The target is a putative nitroreductase TM1586 domain-containing protein from Trichococcus palustris: MHIPAIVTVGEAGEGFNVANLLLSSKKKKRKDFNELFFGEDGRKIEDSGKIKILEGVRWSPSSMNSQPTRVIWEGNQVHFFCKEGGMNVHYIDVGIAMSHFFLRASQAGLKGKWTKIRHHPKAKGRYVATFMIENE

The starting binder is a nanobody: QVQLVESGGGLVQAGGSLRLSCAASGSNLSVNIVGWYRQAPGKQRELVAAIILFSVEFYADSVKGRFTISRDNAKNTVYLQMNSLKPGDTAVYYCNLIGISLPEIPQYWGQGTQVTVSS

Co-folded model of the target and the binder:
Amino acid sequence: MHIPAIVTVGEAGEGFNVANLLLSSKKKKRKDFNELFFGEDGRKIEDSGKIKILEGVRWSPSSMNSQPTRVIWEGNQVHFFCKEGGMNVHYIDVGIAMSHFFLRASQAGLKGKWTKIRHHPKAKGRYVATFMIENE
Amino acid sequence: QVQLVESGGGLVQAGGSLRLSCAASGSNLSVNIVGWYRQAPGKQRELVAAIILFSVEFYADSVKGRFTISRDNAKNTVYLQMNSLKPGDTAVYYCNLIGISLPEIPQYWGQGTQVTVSS
């Protein structure tokens, strides 16, 4: 008698089950905040409100824990980049990170729109989009 | 119980066009990312195009300028317009939807639709 075994080692199953969400079973290293996120003129971000929102981005899941998302926050513009190299799927990881940012920004009362702009800051990586914070 | 049904695949001559559709059925769901992937025999599945957060479009370099992704929210349908098709575009094309409702990131795949481009 043959028992059919469908062994799915899928990205969705491993990336999002409860055991992986606990993070203790993975013991994966997270890149430092200041390696990923920058303020005006490349300075460190020290505003506690911005840090709280960006921690959601820092801990967002990504393919193979690659953490391809980079952010430059300048005034009312939050620019998202995908690190150079790797697979096109890294843009999906950036999209997930953008969604985490959006949810946390909304919880903090920040409203805005996603767009692509021509005159964004330059960073190591491919530009994805800007969240344009709307002032009152 | 979200179900995705791709359609619009088939056999086409090089230089021709096809329009793929991905119809989503089930509960109204908040979908943050919609995408099309393809997988040729013996190759890894690769991202072809995506719409992120309703407005930000991504295209793989190999299809940029030839393929257009779009969505019709009223019909819960995602499209891939494929123009100037090449034999290298031959693959099974999969629709993918990602919703984000922390802590969960539900992800849905269709069964795929075959596209064959003859030279």

Residues are numbered sequentially along each chain, without an antibody numbering scheme. All structures and effects described here are model predictions, plausible but untested by experiment.

The site centers on a helical stretch of the target, where Y91, I92, G95, I96, M98 and L103 offer nonpolar surface among polar N88, S99 and H100. Target W114 and A129 lie on strands, and P61 and K116 in loops. The nanobody uses all three binding loops, CDR1 to CDR3, along with framework L47. Each step mutates the reference, meaning the best design so far, which is initially the starting binder.

Step 1. If S55G and I100V were the only differences from the reference, would predicted binding remain the same?

Result: No, it would decrease. In CDR2, glycine gives up serine's faint contact with target W114. In CDR3, valine is one carbon shorter than isoleucine and still meets target S99 but no longer I96. The pose shifts, bringing binder F54 against target F102 while binder I33 leaves target I92. Reduced coverage of the helix may be the cost.

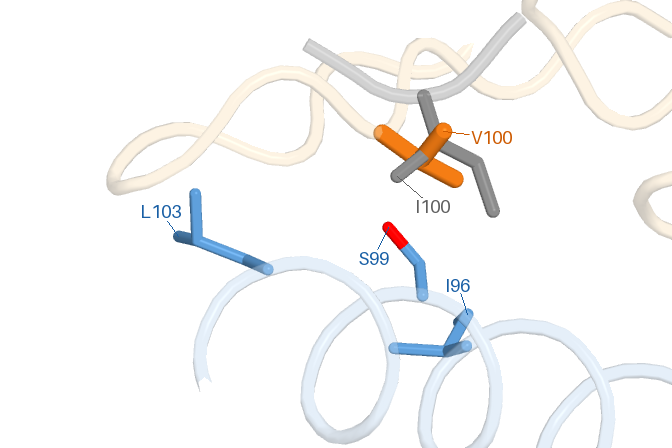
I100V beside target I96, S99 and L103, with the old side chain gray, the new one orange and target residues blue. In every panel, a dashed line is a polar contact in that particular model; the description keeps to bonds found in a majority of the models.

Step 2. If the binder carried I33Y and I52V, would its predicted binding get stronger?

Result: No, it would weaken greatly. In the reference, I33 of CDR1 covers target I92, G95 and I96, while I52 of CDR2 covers G95 and M98. Glycine has no side chain, so these isoleucines can lie close to the helix. The variant cannot be placed reliably; tyrosine may be too bulky, valine too short, or both.

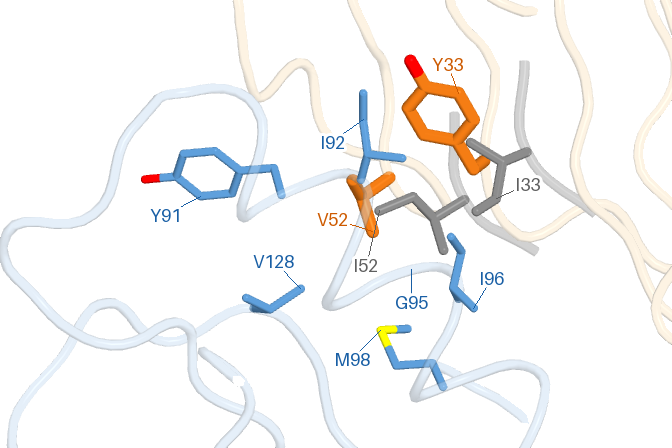
I33Y and I52V with target Y91, I92, G95, I96, M98 and V128.

Step 3. How are N32S and I98A predicted to change binding?

Result: They erode it. N32 in CDR1 forms a hydrogen bond with target S99, whereas the shorter serine finds no stable partner. In CDR3, position 98 only grazes target I92 as either isoleucine or alanine. The pose shifts, and the missing hydrogen bond is the more visible explanation.

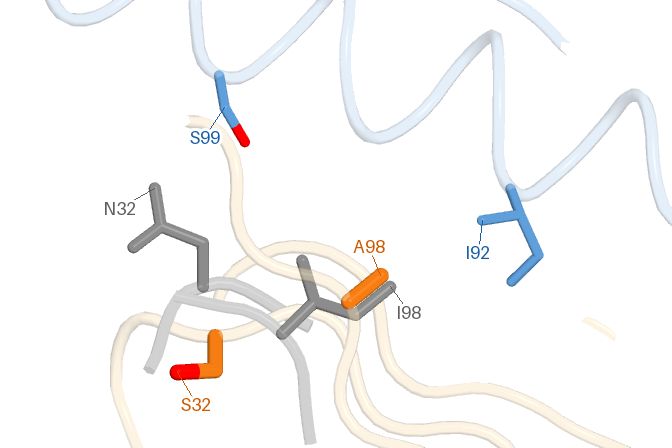
N32S and I98A near target I92 and S99.

Step 4. With P103E and I105Y as the only changes, would predicted binding stay the same?

Result: No, it would increase, and this variant becomes the reference. In CDR3, I105 rests only on target P61. Tyrosine extends to K26, I96 and H100 as well, and hydrogen-bonds to H100, plausibly suiting a patch that mixes nonpolar and polar groups. E103 brushes target K26, where proline had no lasting contact. As the pose adjusts, binder V56 gains target W114 and binder L102 loses target H100.

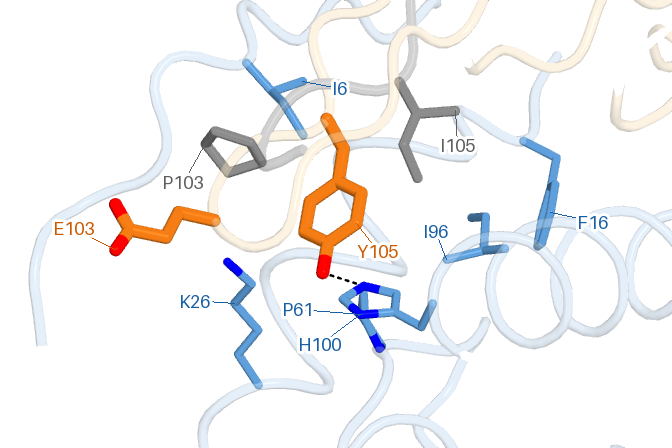
I105Y and P103E with target I6, F16, K26, P61, I96 and H100.

Step 5. Would a binder carrying F58R and Y105G be expected to bind more strongly?

Result: No, predicted binding would be much weaker. In CDR2, arginine keeps phenylalanine's contacts with target N88 and Y91, but brings a positive charge close to target R126. Glycine gives up the tyrosine's packing and hydrogen bond, merely skimming target S99 and L103. The binder adopts a different pose, and both repulsion and lost packing could contribute.

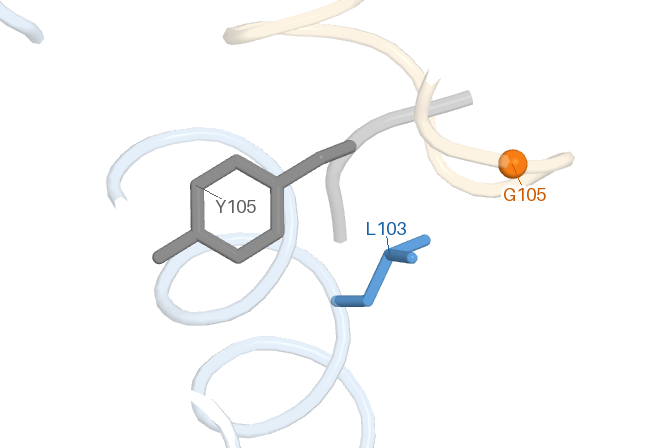
Y105G near target L103, with the old binder laid onto the new pose.

Step 6. What do I100D and Y105M do to predicted binding?

Result: They reduce it. Aspartate loses the isoleucine's hold on target I96 and S99, perhaps because a charged group prefers water to this surface. Methionine retains only target I96 from the tyrosine's contacts and makes no hydrogen bond. In the shifted pose, binder L102 picks up target S99 and H100, apparently too little to compensate.

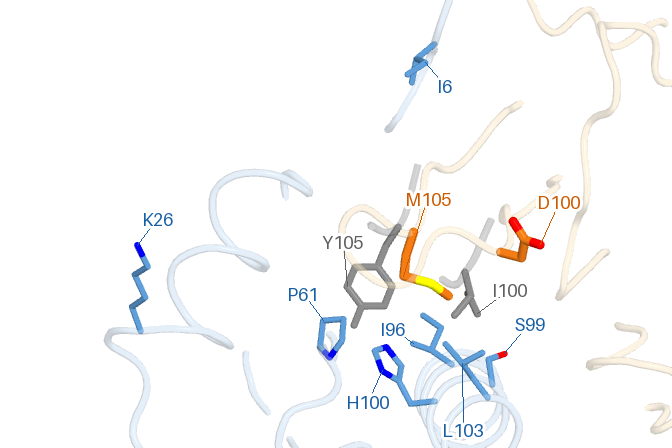
Y105M and I100D with target I6, K26, P61, I96, S99, H100 and L103.

Step 7. If only S55R and S101I set a design apart from the reference, would predicted binding hold steady?

Result: No, it would fall. Binder S55 lightly touches target W114, and S101 in CDR3 lightly touches H100 and L103. Neither larger replacement keeps a lasting contact. The pose moves, parting binder V56 from target W114 and binder L102 from target L103, so the harm may come through neighboring residues.

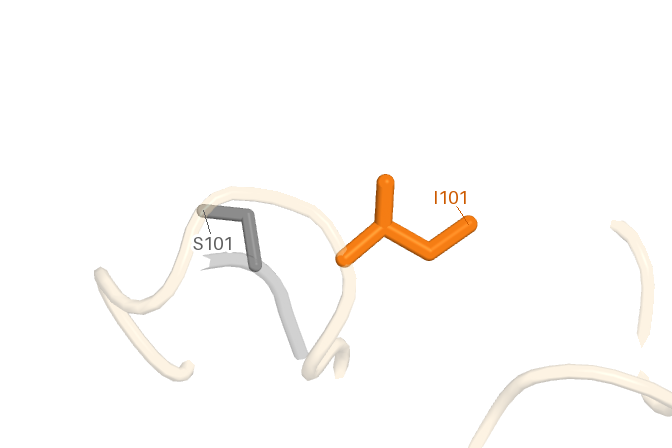
S101I, with the old binder laid onto the new pose and no target residue near enough to draw.

Step 8. If the binder had I52T and Y105I, would predicted binding strengthen?

Result: No, it would drop sharply, and the model finds no dependable placement. Threonine puts a smaller, polar side chain where I52 covers target G95 and M98. Y105I removes the ring and hydroxyl that meet target H100, but it restores a residue that the starting binder accommodates. Suspicion therefore falls more on I52T.

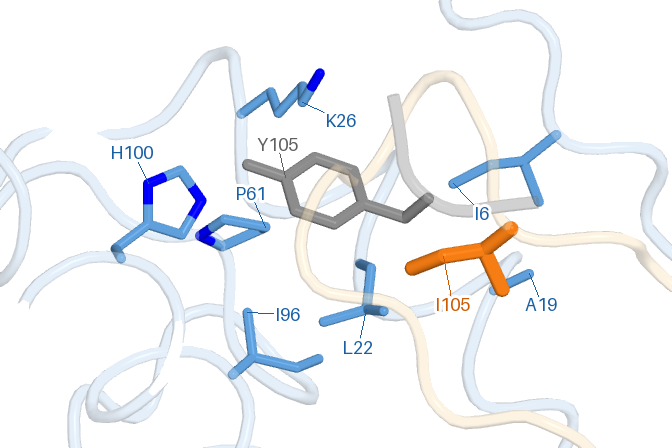
Y105I with target I6, A19, L22, K26, P61, I96 and H100, the variant laid onto the earlier design's pose.

Step 9. How do L53F and L102A affect predicted binding?

Result: They erode it severely. L53 in CDR2 nestles among target M98, S99, F102 and W114. Phenylalanine loses M98, suggesting that a flat ring fits less well than a branched chain. In CDR3, L102 lies against target L103 and R104, while the small alanine only grazes H100 and L103. The pose also shifts.

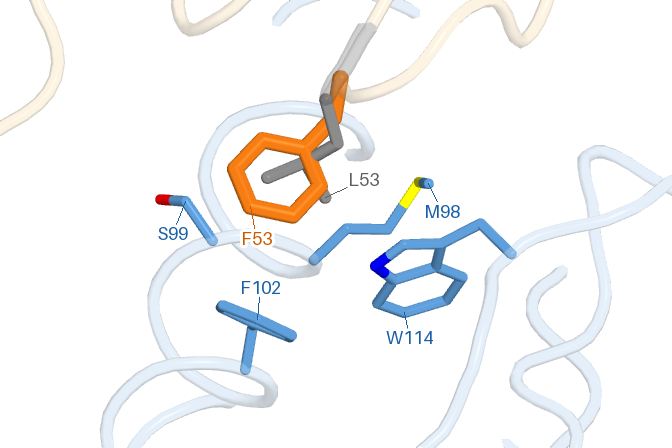
L53F among target M98, S99, F102 and W114.

Step 10. If F58L and S101A were the sole differences, would predicted binding be unchanged?

Result: No, it would decrease greatly, leaving no trustworthy pose. Leucine replaces the ring that lies against target N88 and Y91, while alanine removes a hydroxyl at the edge of target H100 and L103. F58 has the firmer contacts, which hints that nonpolar character alone may not be enough there.

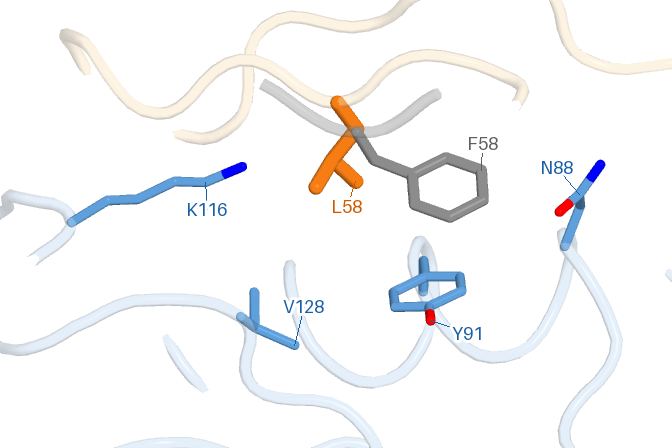
F58L with target N88, Y91, K116 and V128.

Step 11. Would carrying S101T and P106E make predicted binding stronger?

Result: Yes, much stronger, and this variant becomes the reference. The mutated residues' own contacts explain little: threonine skims target H100 and L103 as serine does, and E106 only brushes target P4, where proline had no stable contact. Elsewhere, binder I98 gains target F16 and V18. Binder Y105 also gains V18, losing its packing against H100 but keeping that hydrogen bond. Removing a rigid proline may let CDR3 settle against the target's N-terminal region, though threonine may contribute too.

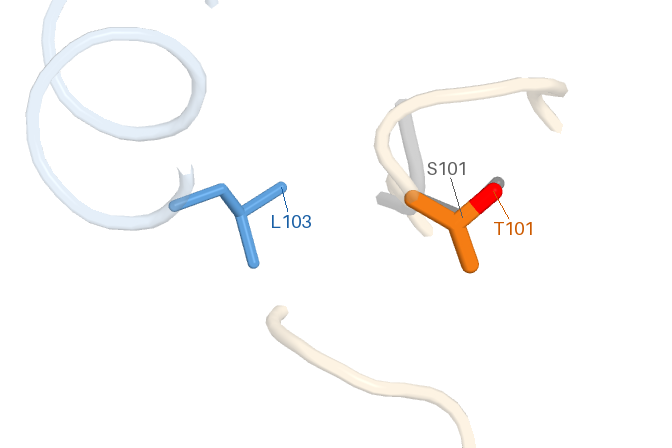
S101T beside target L103.

Step 12. What is the predicted effect of V56I and Y105I on binding?

Result: They leave it about as is, and the reference stays. In CDR2, I56 keeps valine's contacts with target W114 and A129, trading M98 for T115 and K116. I105 keeps target V18 and P61 but loses L22, I96 and the hydrogen bond to H100. Binder I33 gains target I92, and binder I100 gains target H100. Gains may offset losses, and tyrosine appears replaceable in this setting.

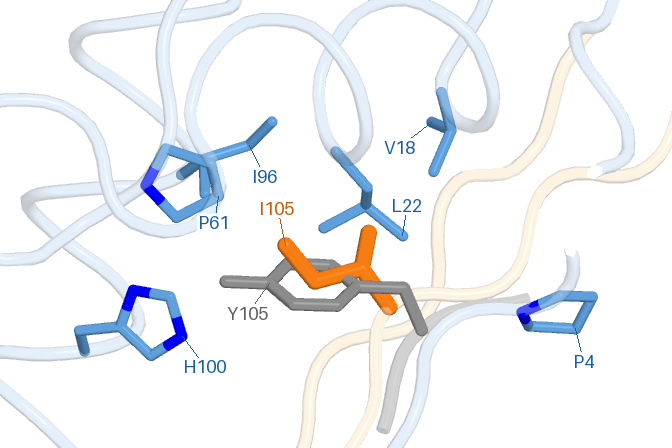
Y105I with target P4, V18, L22, P61, I96 and H100.

Step 13. If L53E and Q107A were the only changes, would predicted binding remain the same?

Result: No, it would decrease sharply. Glutamate hydrogen-bonds to target S99 and still meets W114, but loses M98 and F102; charge probably suits this nonpolar cluster poorly. Binder Q107 in CDR3 rests on target V18 and hydrogen-bonds to the backbone of F16 and V18, whereas alanine only grazes I6. Despite small gains elsewhere in the shifted pose, binder V31 loses target F102 and L103, and framework Y37 loses target F16.

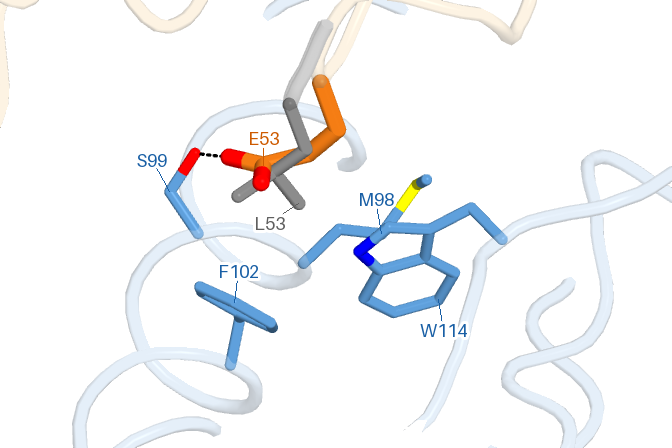
L53E among target M98, S99, F102 and W114.

Step 14. If the binder carried I33D and F58T, would it be expected to bind more tightly?

Result: No, predicted binding would weaken greatly, with no reliable pose. Aspartate brings charge to the spot where I33 covers target G95 and I96. Threonine replaces the broad ring against target N88 and Y91 with a small polar group. Either could undermine the grip on the helix.

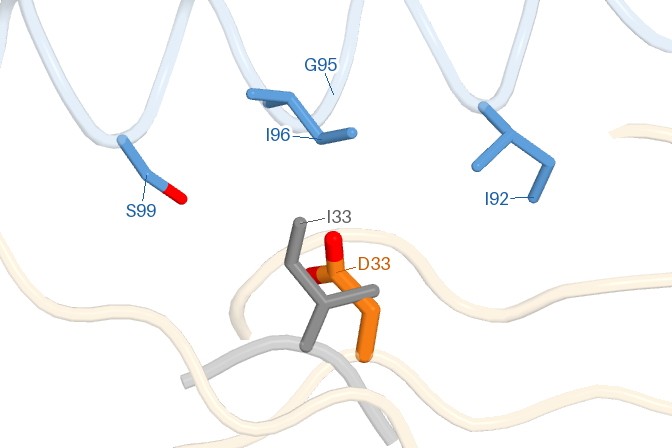
I33D with target I92, G95, I96 and S99.

Step 15. How are I33Y and F58P expected to alter binding?

Result: They are predicted to erode it heavily, and the binder's position is again uncertain. Tyrosine may crowd target G95 and I96, where isoleucine fits closely. Proline removes the ring from target N88 and Y91 and may distort the binder's backbone. I33Y fares as poorly here as in step 2, though neither step tests it alone.

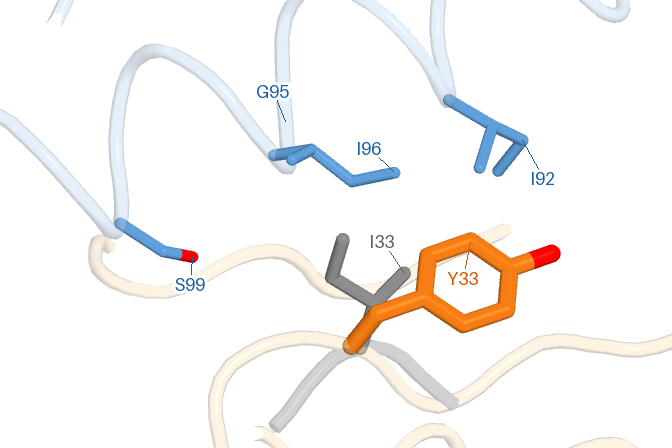
I33Y with target I92, G95, I96 and S99, the variant laid onto the earlier design's pose.

Step 16. With only S55P and L102D changed, would predicted binding stay level?

Result: No, it would fall steeply. Proline sits more firmly against target W114 than serine does. Aspartate, however, gives up leucine's packing against target L103, R104 and Q107, only skimming H100 and L103 and forming no salt bridge with R104. The pose shifts, and binder V31 and Y37 lose their contacts. Together with step 9, this suggests that position 102 needs nonpolar bulk.

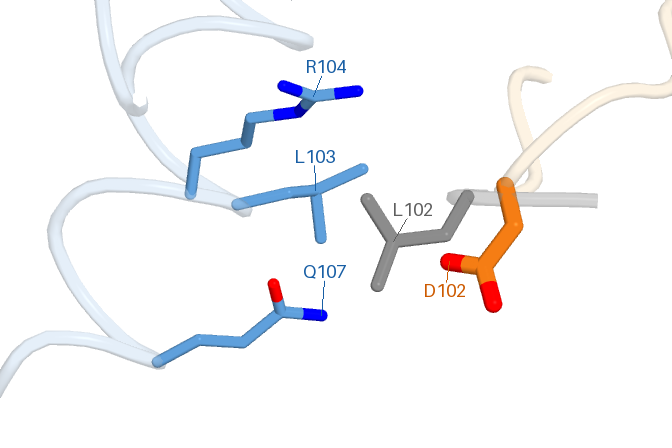
L102D with target L103, R104 and Q107.

Step 17. Would a binder with V31W and Q107L have stronger predicted binding?

Result: No, it would weaken instead. V31 in CDR1 rests on target F102 and L103, but the much larger tryptophan finds no stable contact. Leucine lacks glutamine's amide for bonding to the backbone of target F16 and V18, and only brushes T8. In the shifted pose, binder S55 gains a hydrogen bond to the backbone of target W114, among other new contacts, but binder Y37 and I98 lose the F16–V18 region.

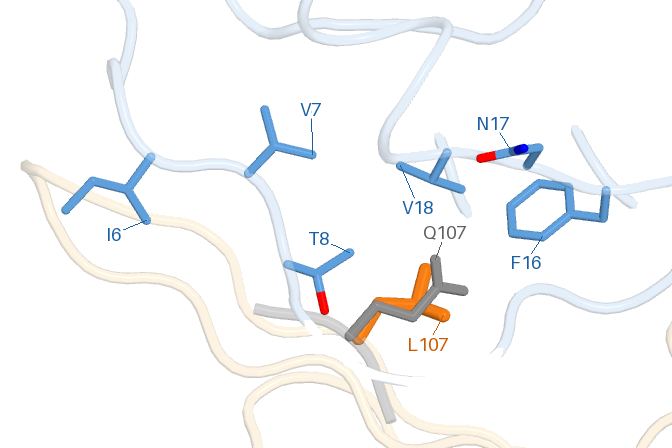
Q107L with target I6, V7, T8, F16, N17 and V18.

Step 18. What do Y105I and E106P do to predicted binding?

Result: They erode it greatly. Isoleucine lies against target V18, L22, P61, I96 and H100, but lacks tyrosine's hydrogen bond. Proline grazes target V18, where glutamate grazes P4. The pose shifts, and binder V31 and Y37 again lose their contacts. Since Y105I is tolerated alongside V56I in step 12, the returning proline is the likelier cause, perhaps by constraining CDR3.

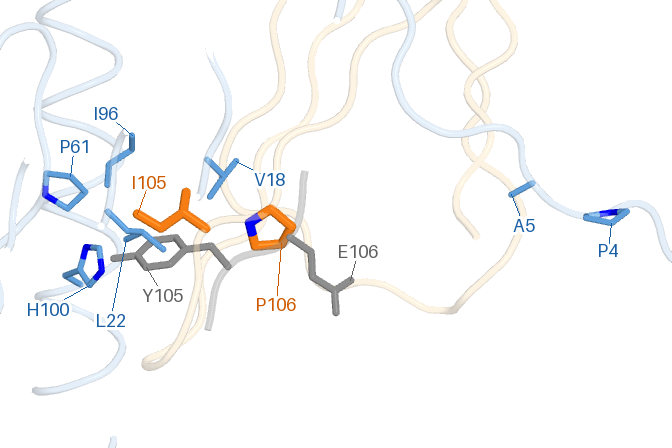
Y105I and E106P with target P4, A5, V18, L22, P61, I96 and H100.

The best design overall comes from step 11 and carries S101T, P103E, I105Y and P106E, all in CDR3. It is predicted to bind far better than the starting binder, with a confidently modelled interface.

Its sequence is: QVQLVESGGGLVQAGGSLRLSCAASGSNLSVNIVGWYRQAPGKQRELVAAIILFSVEFYADSVKGRFTISRDNAKNTVYLQMNSLKPGDTAVYYCNLIGITLEEYEQYWGQGTQVTVSS

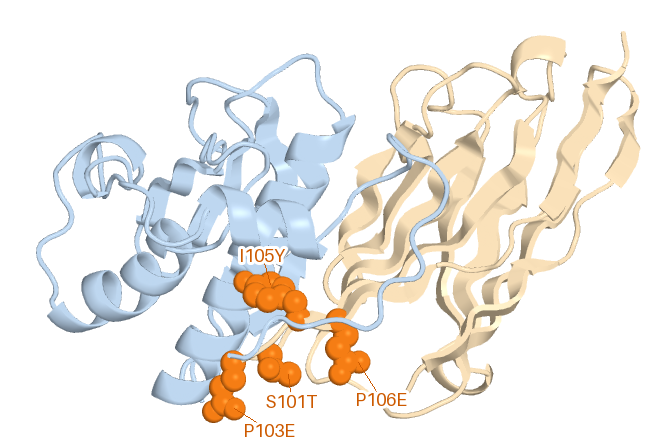
The whole final complex, with the target pale blue, the binder pale orange and side chains that differ from the start as orange spheres.

What does this target want from a binder? Because the mutations come in pairs, preferences at single positions are inferences. The predictions favor branched nonpolar side chains along the target's helical face: binder V31 on F102 and L103, I33 and I100 around I96, I52 on G95 and M98, L53 between M98, F102 and W114, and L102 on L103. They also favor an aromatic ring at binder position 58, against target N88 and Y91, while position 56 appears to accept valine or isoleucine.

In CDR3, the predictions favor threonine at 101 with glutamate in place of proline at 103 and 106. Tyrosine at 105 combines packing with a hydrogen bond to target H100, although isoleucine can serve in one setting. Binder I98 and Q107 hold target F16 and V18, the glutamine through hydrogen bonds to their backbone. The framework adds nonpolar contacts from Y37, L47 and W109, and salt bridges from binder R45 to target E14 and from binder D61 to target R126.

The predictions argue against shrinking or charging the nonpolar anchors, putting large rings at binder positions 31, 33 or 53, restoring proline at 106, and adding positive charge near target R126, where binder K64 already sits.